Student: The target is a transcriptional repressor from Cerasicoccus: MGKIFRETKQRAAILATLRIAEHPLTPKEIREQAADHAPGLGIATVYRNIRLLLDSQEIEALEVPGHRTCYLLPRSNQRAVVICRKTNRVRLAEGMDIKIDHDSLPEGFQPEEIEIYIYGQFVDED

The starting minibinder is: MLEIERRDDNYLQLVYEWDYLDKNGEPVTIIIKITVPKSDDFDEDRAARLIKLMAALVELLIKQQ

Computed backbone of the complex, before any changes:
């Protein structure tokens, strides 16, 4: 009883953390930011819940070249990924929703996935 | 620079990377990855031109920000 309730609470804390952040997080960042809602949350528990949430399709993995895997709530639209070279923070680009019009693509060119990664420095980083 | 990588038996990944300096002189790197189904219809030259056009458009949008 208590173990099942605690695991449900830990999973909910992780999901709430991702919802509040509104940007991709690493497992370390998830643990740090979820700790206020689920004290005593260990990194091994975070990885276990990430695996479960991926299997249930409640979160997505974001594989950024040269960066640790990040996780986020499932996206409805593709957005460019912006990486700060100084802080290694990862964000989804605001105002840069680049949508591919399939009618504009060359005939016979049918991409399954298009990923755009932009590495630079964020002006608003504190 | 355009590279083509076999992602698995059914897909190819086109990777384009280029570097430029923003208006403040800071380096920016853009990487575009396009995953396409492996097929006889695939034309590398047309895909490369499309990727370069997309990269140029992305650069223009960034500079306007």
């Amino acid at each position: 009883m208590g173990k099942i309730f605690r695991e449900t609470k830990q999973r909910a804390a992780i999901l709430a953390t991702l919802r509040i952040a509104e940007h991709p997080l690493t497992p370390k960042e998830i643990r740090e930011q979820a700790a206020d809602h689920a004290p005593g949350l260990g990194i091994a528990t975070v990885y276990r819940n990430i695996r479960l949430l991926l299997d249930s399709q409640e979160i997505e993995a974001l594989e950024v070249p040269g960066h640790r895997t990040c996780y986020l709530l499932p996206r409805s639209n593709q957005r460019a990924v912006v990486i700060c070279r100084k802080t290694n923070r990862v964000r989804l680009a605001e105002g840069m929703d680049i949508k591919i019009d399939h009618d504009s693509l060359p005939e016979g060119f049918q991409p399954e996935e298009i990923e755009i990664y932009i590495y630079g420095q964020f002006v608003d980083e504190d | 620079m355009l590279e083509i990588e076999r992602r698995d038996d059914n897909y190819l990944q086109l990777v384009y990377e280029w570097d430029y300096l923003d208006k403040n002189g800071e380096p920016v790197t853009i990487i575009i990855k396009i995953t396409v189904p492996k097929s006889d219809d695939f034309d590398e030259d047309r895909a490369a031109r499309l990727i370069k056009l997309m990269a140029a458009l992305v650069e223009l949008l960034i500079k306007q920000q």

How does it sit?

Tutor: Its third strand pairs with the target's strand from E112 to Y119 through backbone hydrogen bonds at binder T29, I31, K33 and T35. Its helix covers hydrophobic target residues, including I98, F109, I114 and I116. Every structure and binding effect here, however plausible, is computed rather than measured.

Student: What does the binder mutation P27Y do?

Tutor: The candidate is predicted to bind worse. Position 27, early in the pairing strand, keeps its backbone hydrogen bond to target R85, and the tyrosine adds no contact. Perhaps proline's rigidity helps shape this stretch.

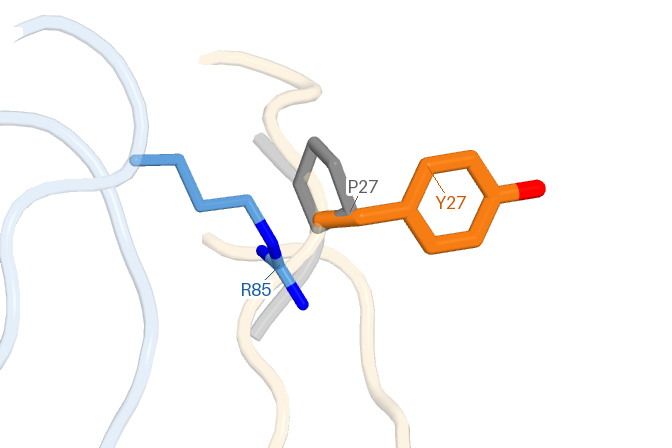
P27Y beside target R85, with the old side chain gray, the new one orange and target residues blue. Dashes in these pictures mark polar contacts in a single prediction; the text goes by what most predictions agree on, which may be fewer bonds.

Student: And S39N, in a loop?

Tutor: Predicted binding is about the same. Serine has no lasting target contact, and asparagine only grazes target G108. Elsewhere, binder R7 gains a salt bridge to target E113 and binder I31 meets target P65, without evident benefit.

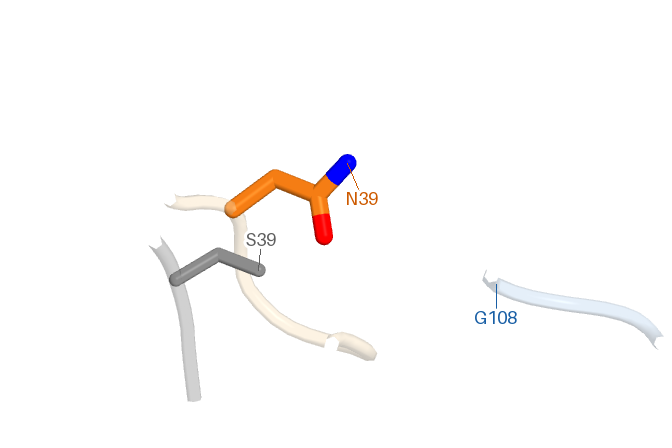
S39N with target G108.

Student: What about R7Y, on the first strand?

Tutor: It makes no real difference in silico. Neither side chain holds steadily to the target, so the starting design remains the running best.

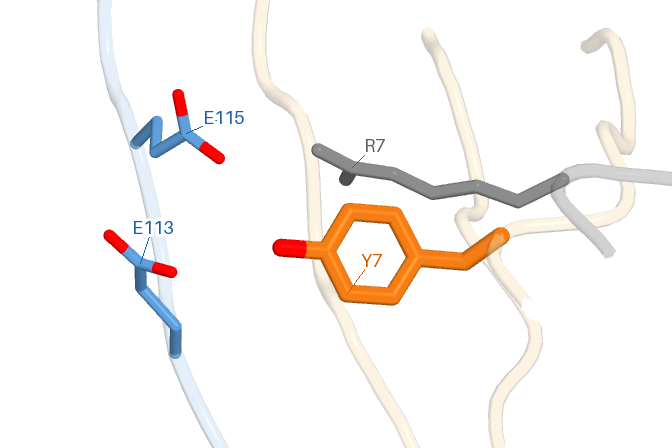
R7Y with target E113 and E115.

Student: Suppose R7M, P27A and D41Y come together.

Tutor: That is expected to be a weaker binder. Positions 7 and 41 stay off the target, A27 keeps the backbone bond to target R85, and binder V36 loses target P111. Replacing the proline is again a suspect, though it isn't isolated here.

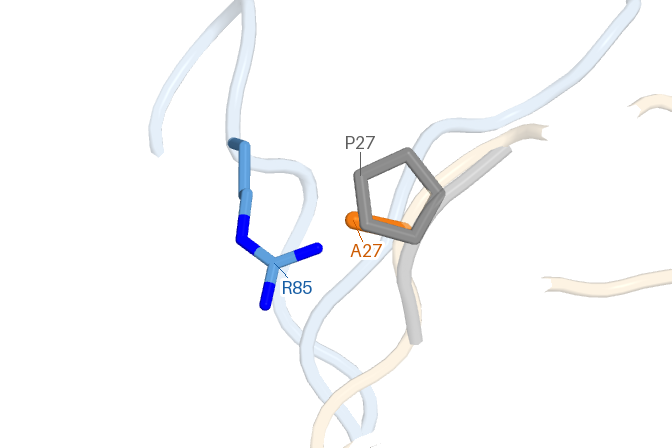
P27A with target R85.

Student: Y11F, V28F and M54K?

Tutor: A large predicted loss, with no reliable placement on the target. Originally Y11 rests against target E112, V28 skims R85, I118 and Y119, and the helix's M54 lies against I114. A lysine in that greasy spot could be costly, but any of the three may contribute.

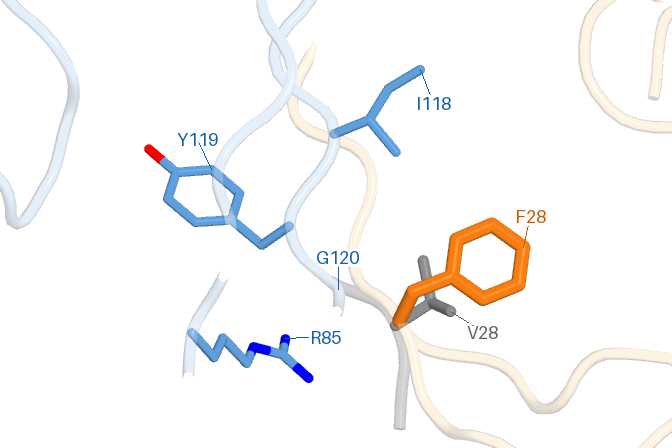
V28F with target R85, I118, Y119 and G120.

Student: How about T29Y alone?

Tutor: It is predicted to bind far worse, and its position becomes uncertain. Threonine hydrogen-bonds to target R85 and lies against Y119 while pairing with its backbone. Small, β-branched residues suit strands, and a bulky ring probably cannot fill that role.

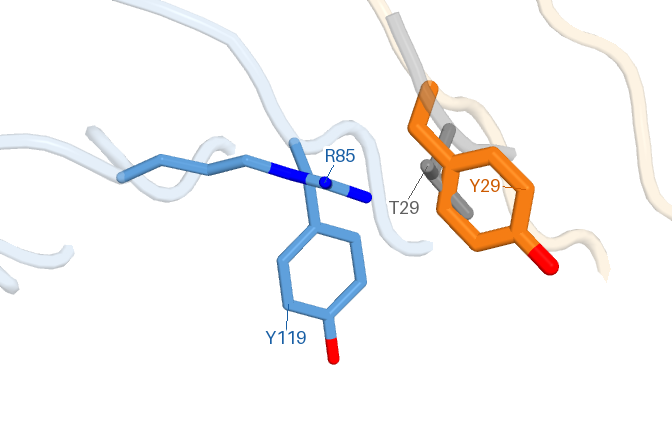
T29Y with target R85 and Y119.

Student: What happens with I30L, K33S and R46P?

Tutor: Predicted binding is much weaker, with no dependable docking. I30 normally contacts target I118, K33 lies along E115 and Y117, and R46 brushes P106. Serine has little reach, and proline may disrupt the binder's helix, but their effects cannot be separated.

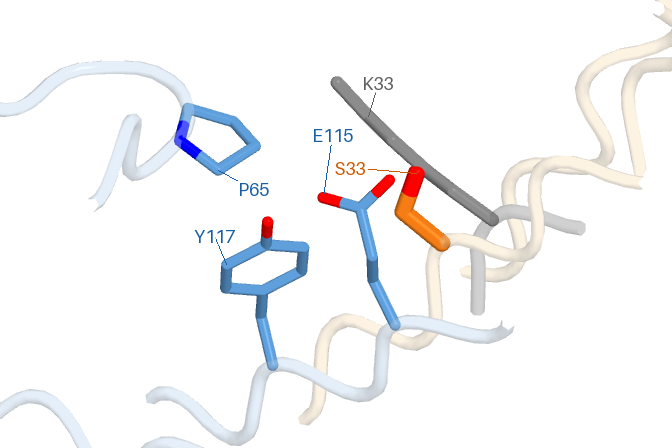
K33S laid onto the earlier design's pose, with target P65, E115 and Y117.

Student: And T35A?

Tutor: It underperforms in silico and has no trustworthy pose. T35 pairs with the backbone of target E112 and E113. Alanine could make those bonds too, but favors strands less, which may loosen the pairing.

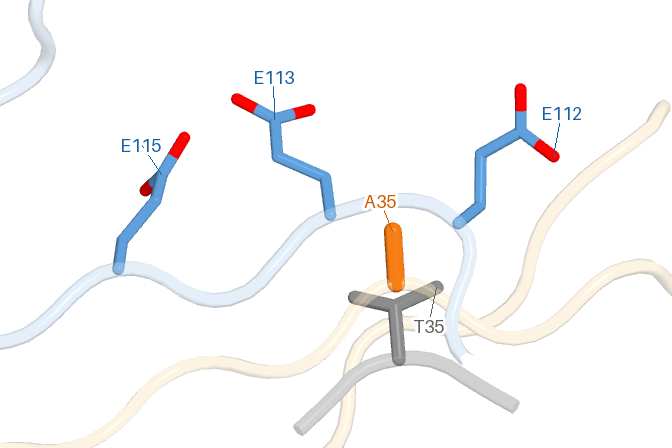
T35A with target E112, E113 and E115.

Student: Take K33Q, D41N and L61F.

Tutor: This is expected to be a far weaker binder, and its arrangement is unresolved. It removes the positive charge beside target E115 and replaces the leucine against target I98 with a ring, while D41 has no steady partner to lose. Charge or crowding could be responsible.

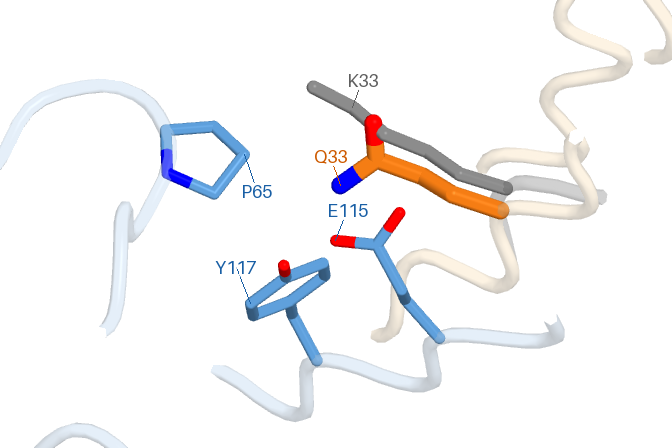
K33Q laid onto the earlier design's pose, with target P65, E115 and Y117.

Student: What of L50V, in the helix?

Tutor: Predicted binding is essentially unchanged. Valine keeps leucine's contact with target F109 and also meets P106, so a smaller side chain seems tolerated. The starting design is still the running best.

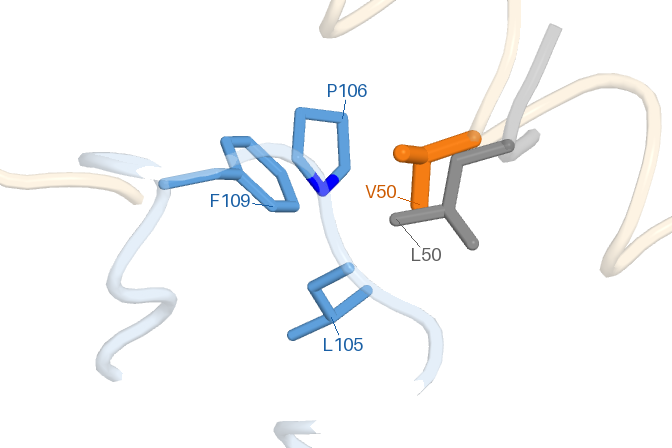
L50V with target L105, P106 and F109.

Student: Now I34V, P37K and L57Q?

Tutor: A predicted gain, and all three carry forward in the new running best. V34 retains target F109 and I114 and adds P111. P37 only grazes the target, whereas K37 forms a backbone hydrogen bond with target Q110. Proline lacks an amide hydrogen, so replacing it plausibly extends the strand pairing. Q57 lightly touches target I98 and K99, where leucine had no stable contact. No mutation earns the credit alone.

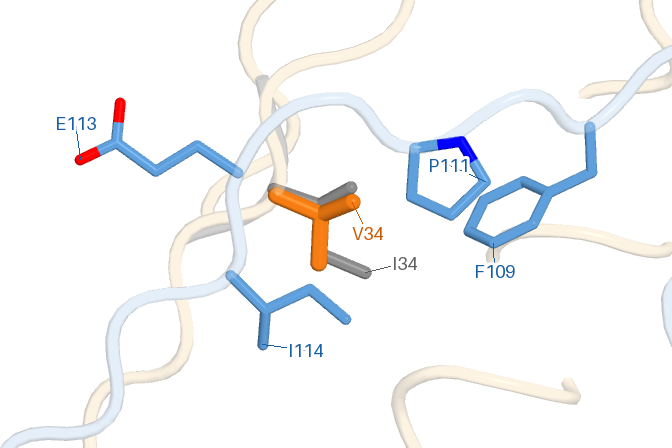
I34V with target F109, P111, E113 and I114.

Student: What does I32L do on that background?

Tutor: It is predicted to bind better and becomes the running best. Isoleucine here skims target E115 and I116, and leucine does likewise while also brushing I114, which binder V34 lets go. These contacts don't really explain the gain.

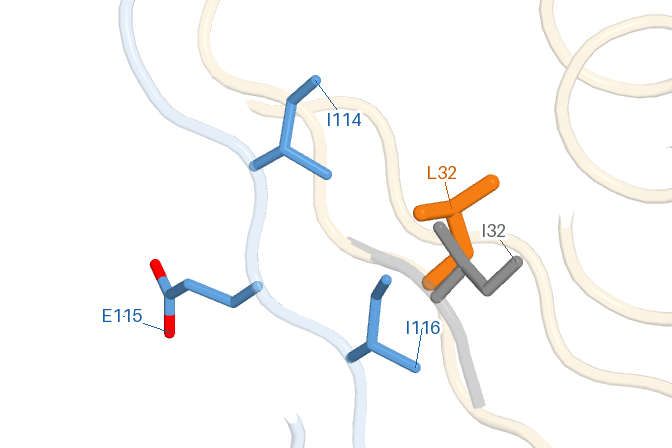
I32L with target I114, E115 and I116.

Student: And L50G with L61Q?

Tutor: The pair outperforms the running best in silico, so both are kept. Glycine gives up most of leucine's contact with target L105, P106 and F109, while binder L53 gains L105. Q61 still lies against target I98 and adds a hydrogen bond to the K99 backbone. Binder Y11 now hydrogen-bonds to target E112, and binder I30 meets target I118. The helix may settle differently, with glutamine satisfying an exposed backbone group, but neither mutation is isolated.

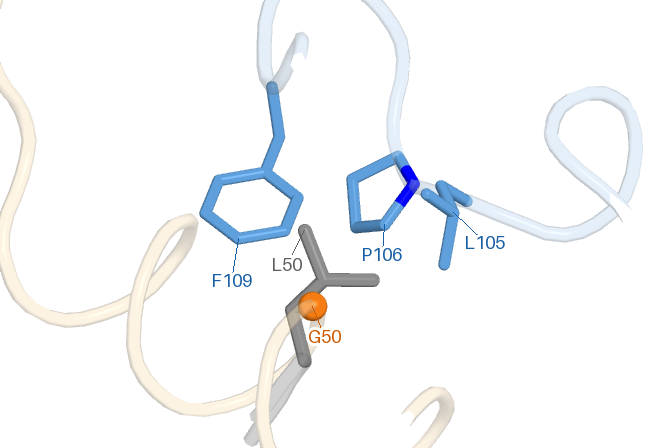
L50G with target L105, P106 and F109.

Student: How do K33R, S39N and L53I fare?

Tutor: They come out about level in silico. R33 keeps the strand pairing and adds a salt bridge to target E115, plus hydrogen bonds to Y117 and the E63 backbone. I53 adds target S104, and N39 stays clear. Possibly offsetting this, binder Y11 loses its bond to target E112 and binder Q57 leaves target I100.

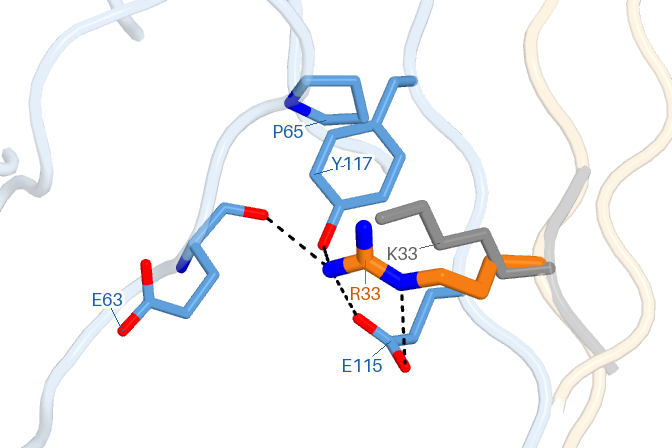
K33R with target E63, P65, E115 and Y117.

Student: What if K33R comes with I30V?

Tutor: There is no clear predicted change. Arginine makes the same new bonds, but the shorter valine loses target I118, and binder Y11's hydrogen bond disappears again. Added polar contacts need not mean a net gain.

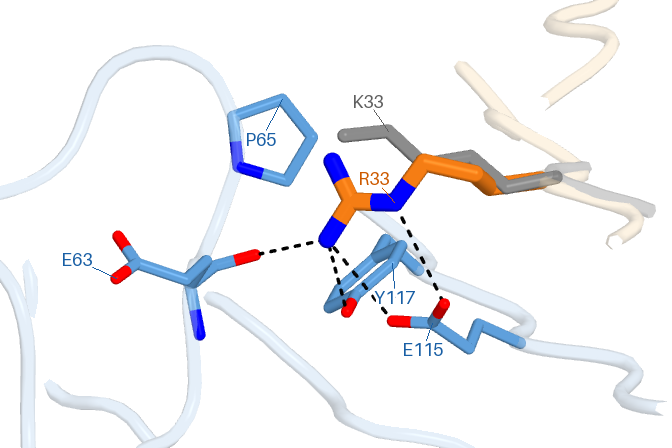
K33R with target E63, P65, E115 and Y117.

Student: E26Q, I30V and A47G?

Tutor: This candidate is expected to bind about as well as the running best. Position 26 grazes target Q121 either way, V30 gives up target I118, and G47 in the helix largely lets go of target F109. Those contacts appear dispensable in this combination.

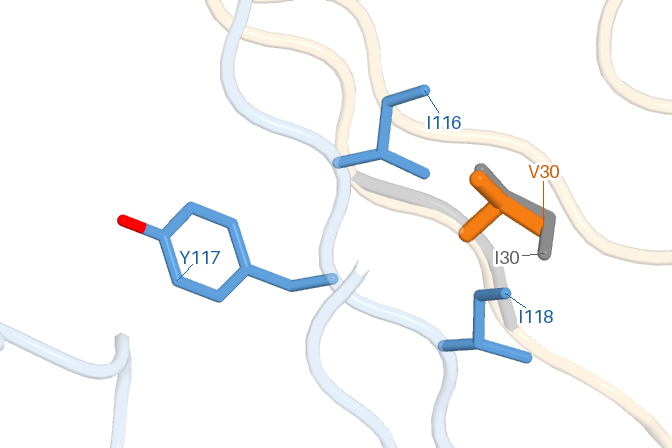
I30V with target I116, Y117 and I118.

Student: And K33R with A47G?

Tutor: Predicted binding again holds steady. R33 forms the salt bridge to target E115 but loses Y117, and G47 only brushes target F109. The running best keeps K33 and A47.

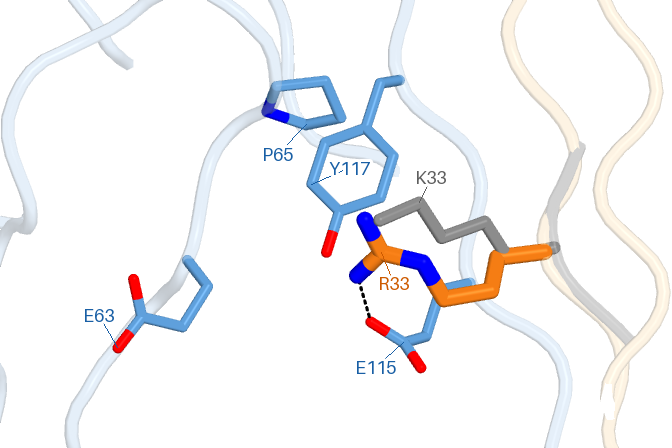
K33R with target E63, P65, E115 and Y117.

Student: What about I51F and M54I, both in the helix?

Tutor: That candidate is predicted to bind worse. Position 51 hardly reaches target F109 with either residue. M54 spans target I100, L105, F109, P111 and I114, whereas isoleucine misses P111 and I114. Methionine's flexible length probably fits this hollow better, though the phenylalanine may share the blame.

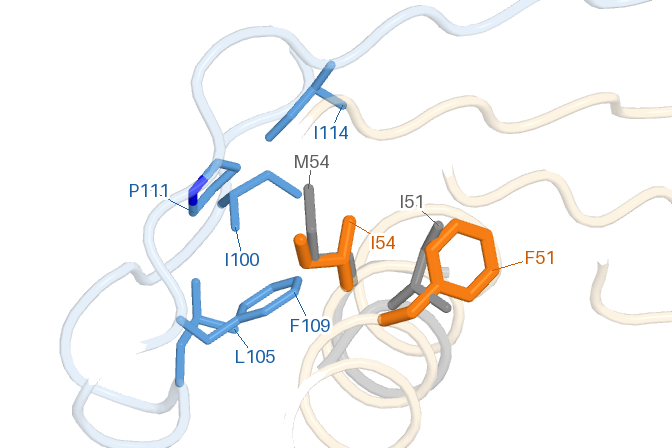
M54I and I51F with target I100, L105, F109, P111 and I114.

Student: Which design is best overall?

Tutor: The one carrying I32L, I34V, P37K, L50G, L57Q and L61Q. It has a confidently modelled interface and is predicted to bind far better than the start: MLEIERRDDNYLQLVYEWDYLDKNGEPVTIILKVTVKKSDDFDEDRAARGIKLMAAQVELQIKQQ

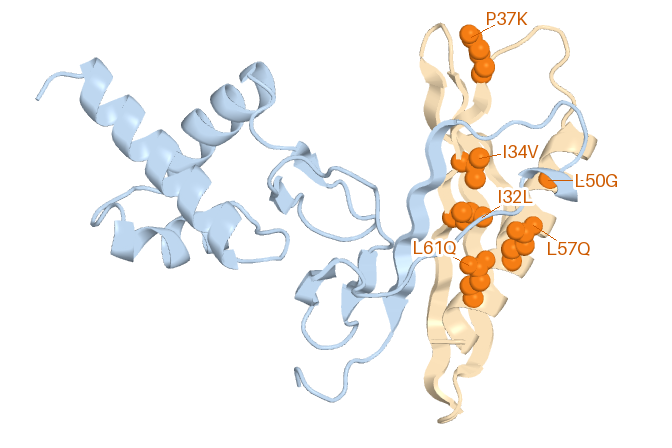
The final complex, with the target pale blue, the binder pale orange and side chains that differ from the start as orange spheres.

Student: So what does this target want from a binder?

Tutor: The predictions favor a strand paired along target E112 to Y119, with threonine at binder positions 29 and 35, isoleucine at 31, and lysine or arginine at 33 beside target E115. Proline is favored at 27 and leucine at 32, while the set that replaces proline at 37 does well.

On the helix, they favor a long, flexible hydrophobic residue at 54 for the hollow around target F109, supported by L53, V58 and I62. Position 50 can be small. In the best design, glutamines at 57 and 61 hydrogen-bond to the target's backbone at D101 and K99.

They disfavor a bulky ring at 29, alanine at 35 and tyrosine at 27. With less certainty, since these come in combinations, they also argue against charge or β-branching at 54, a neutral residue at 33 and proline within the helix.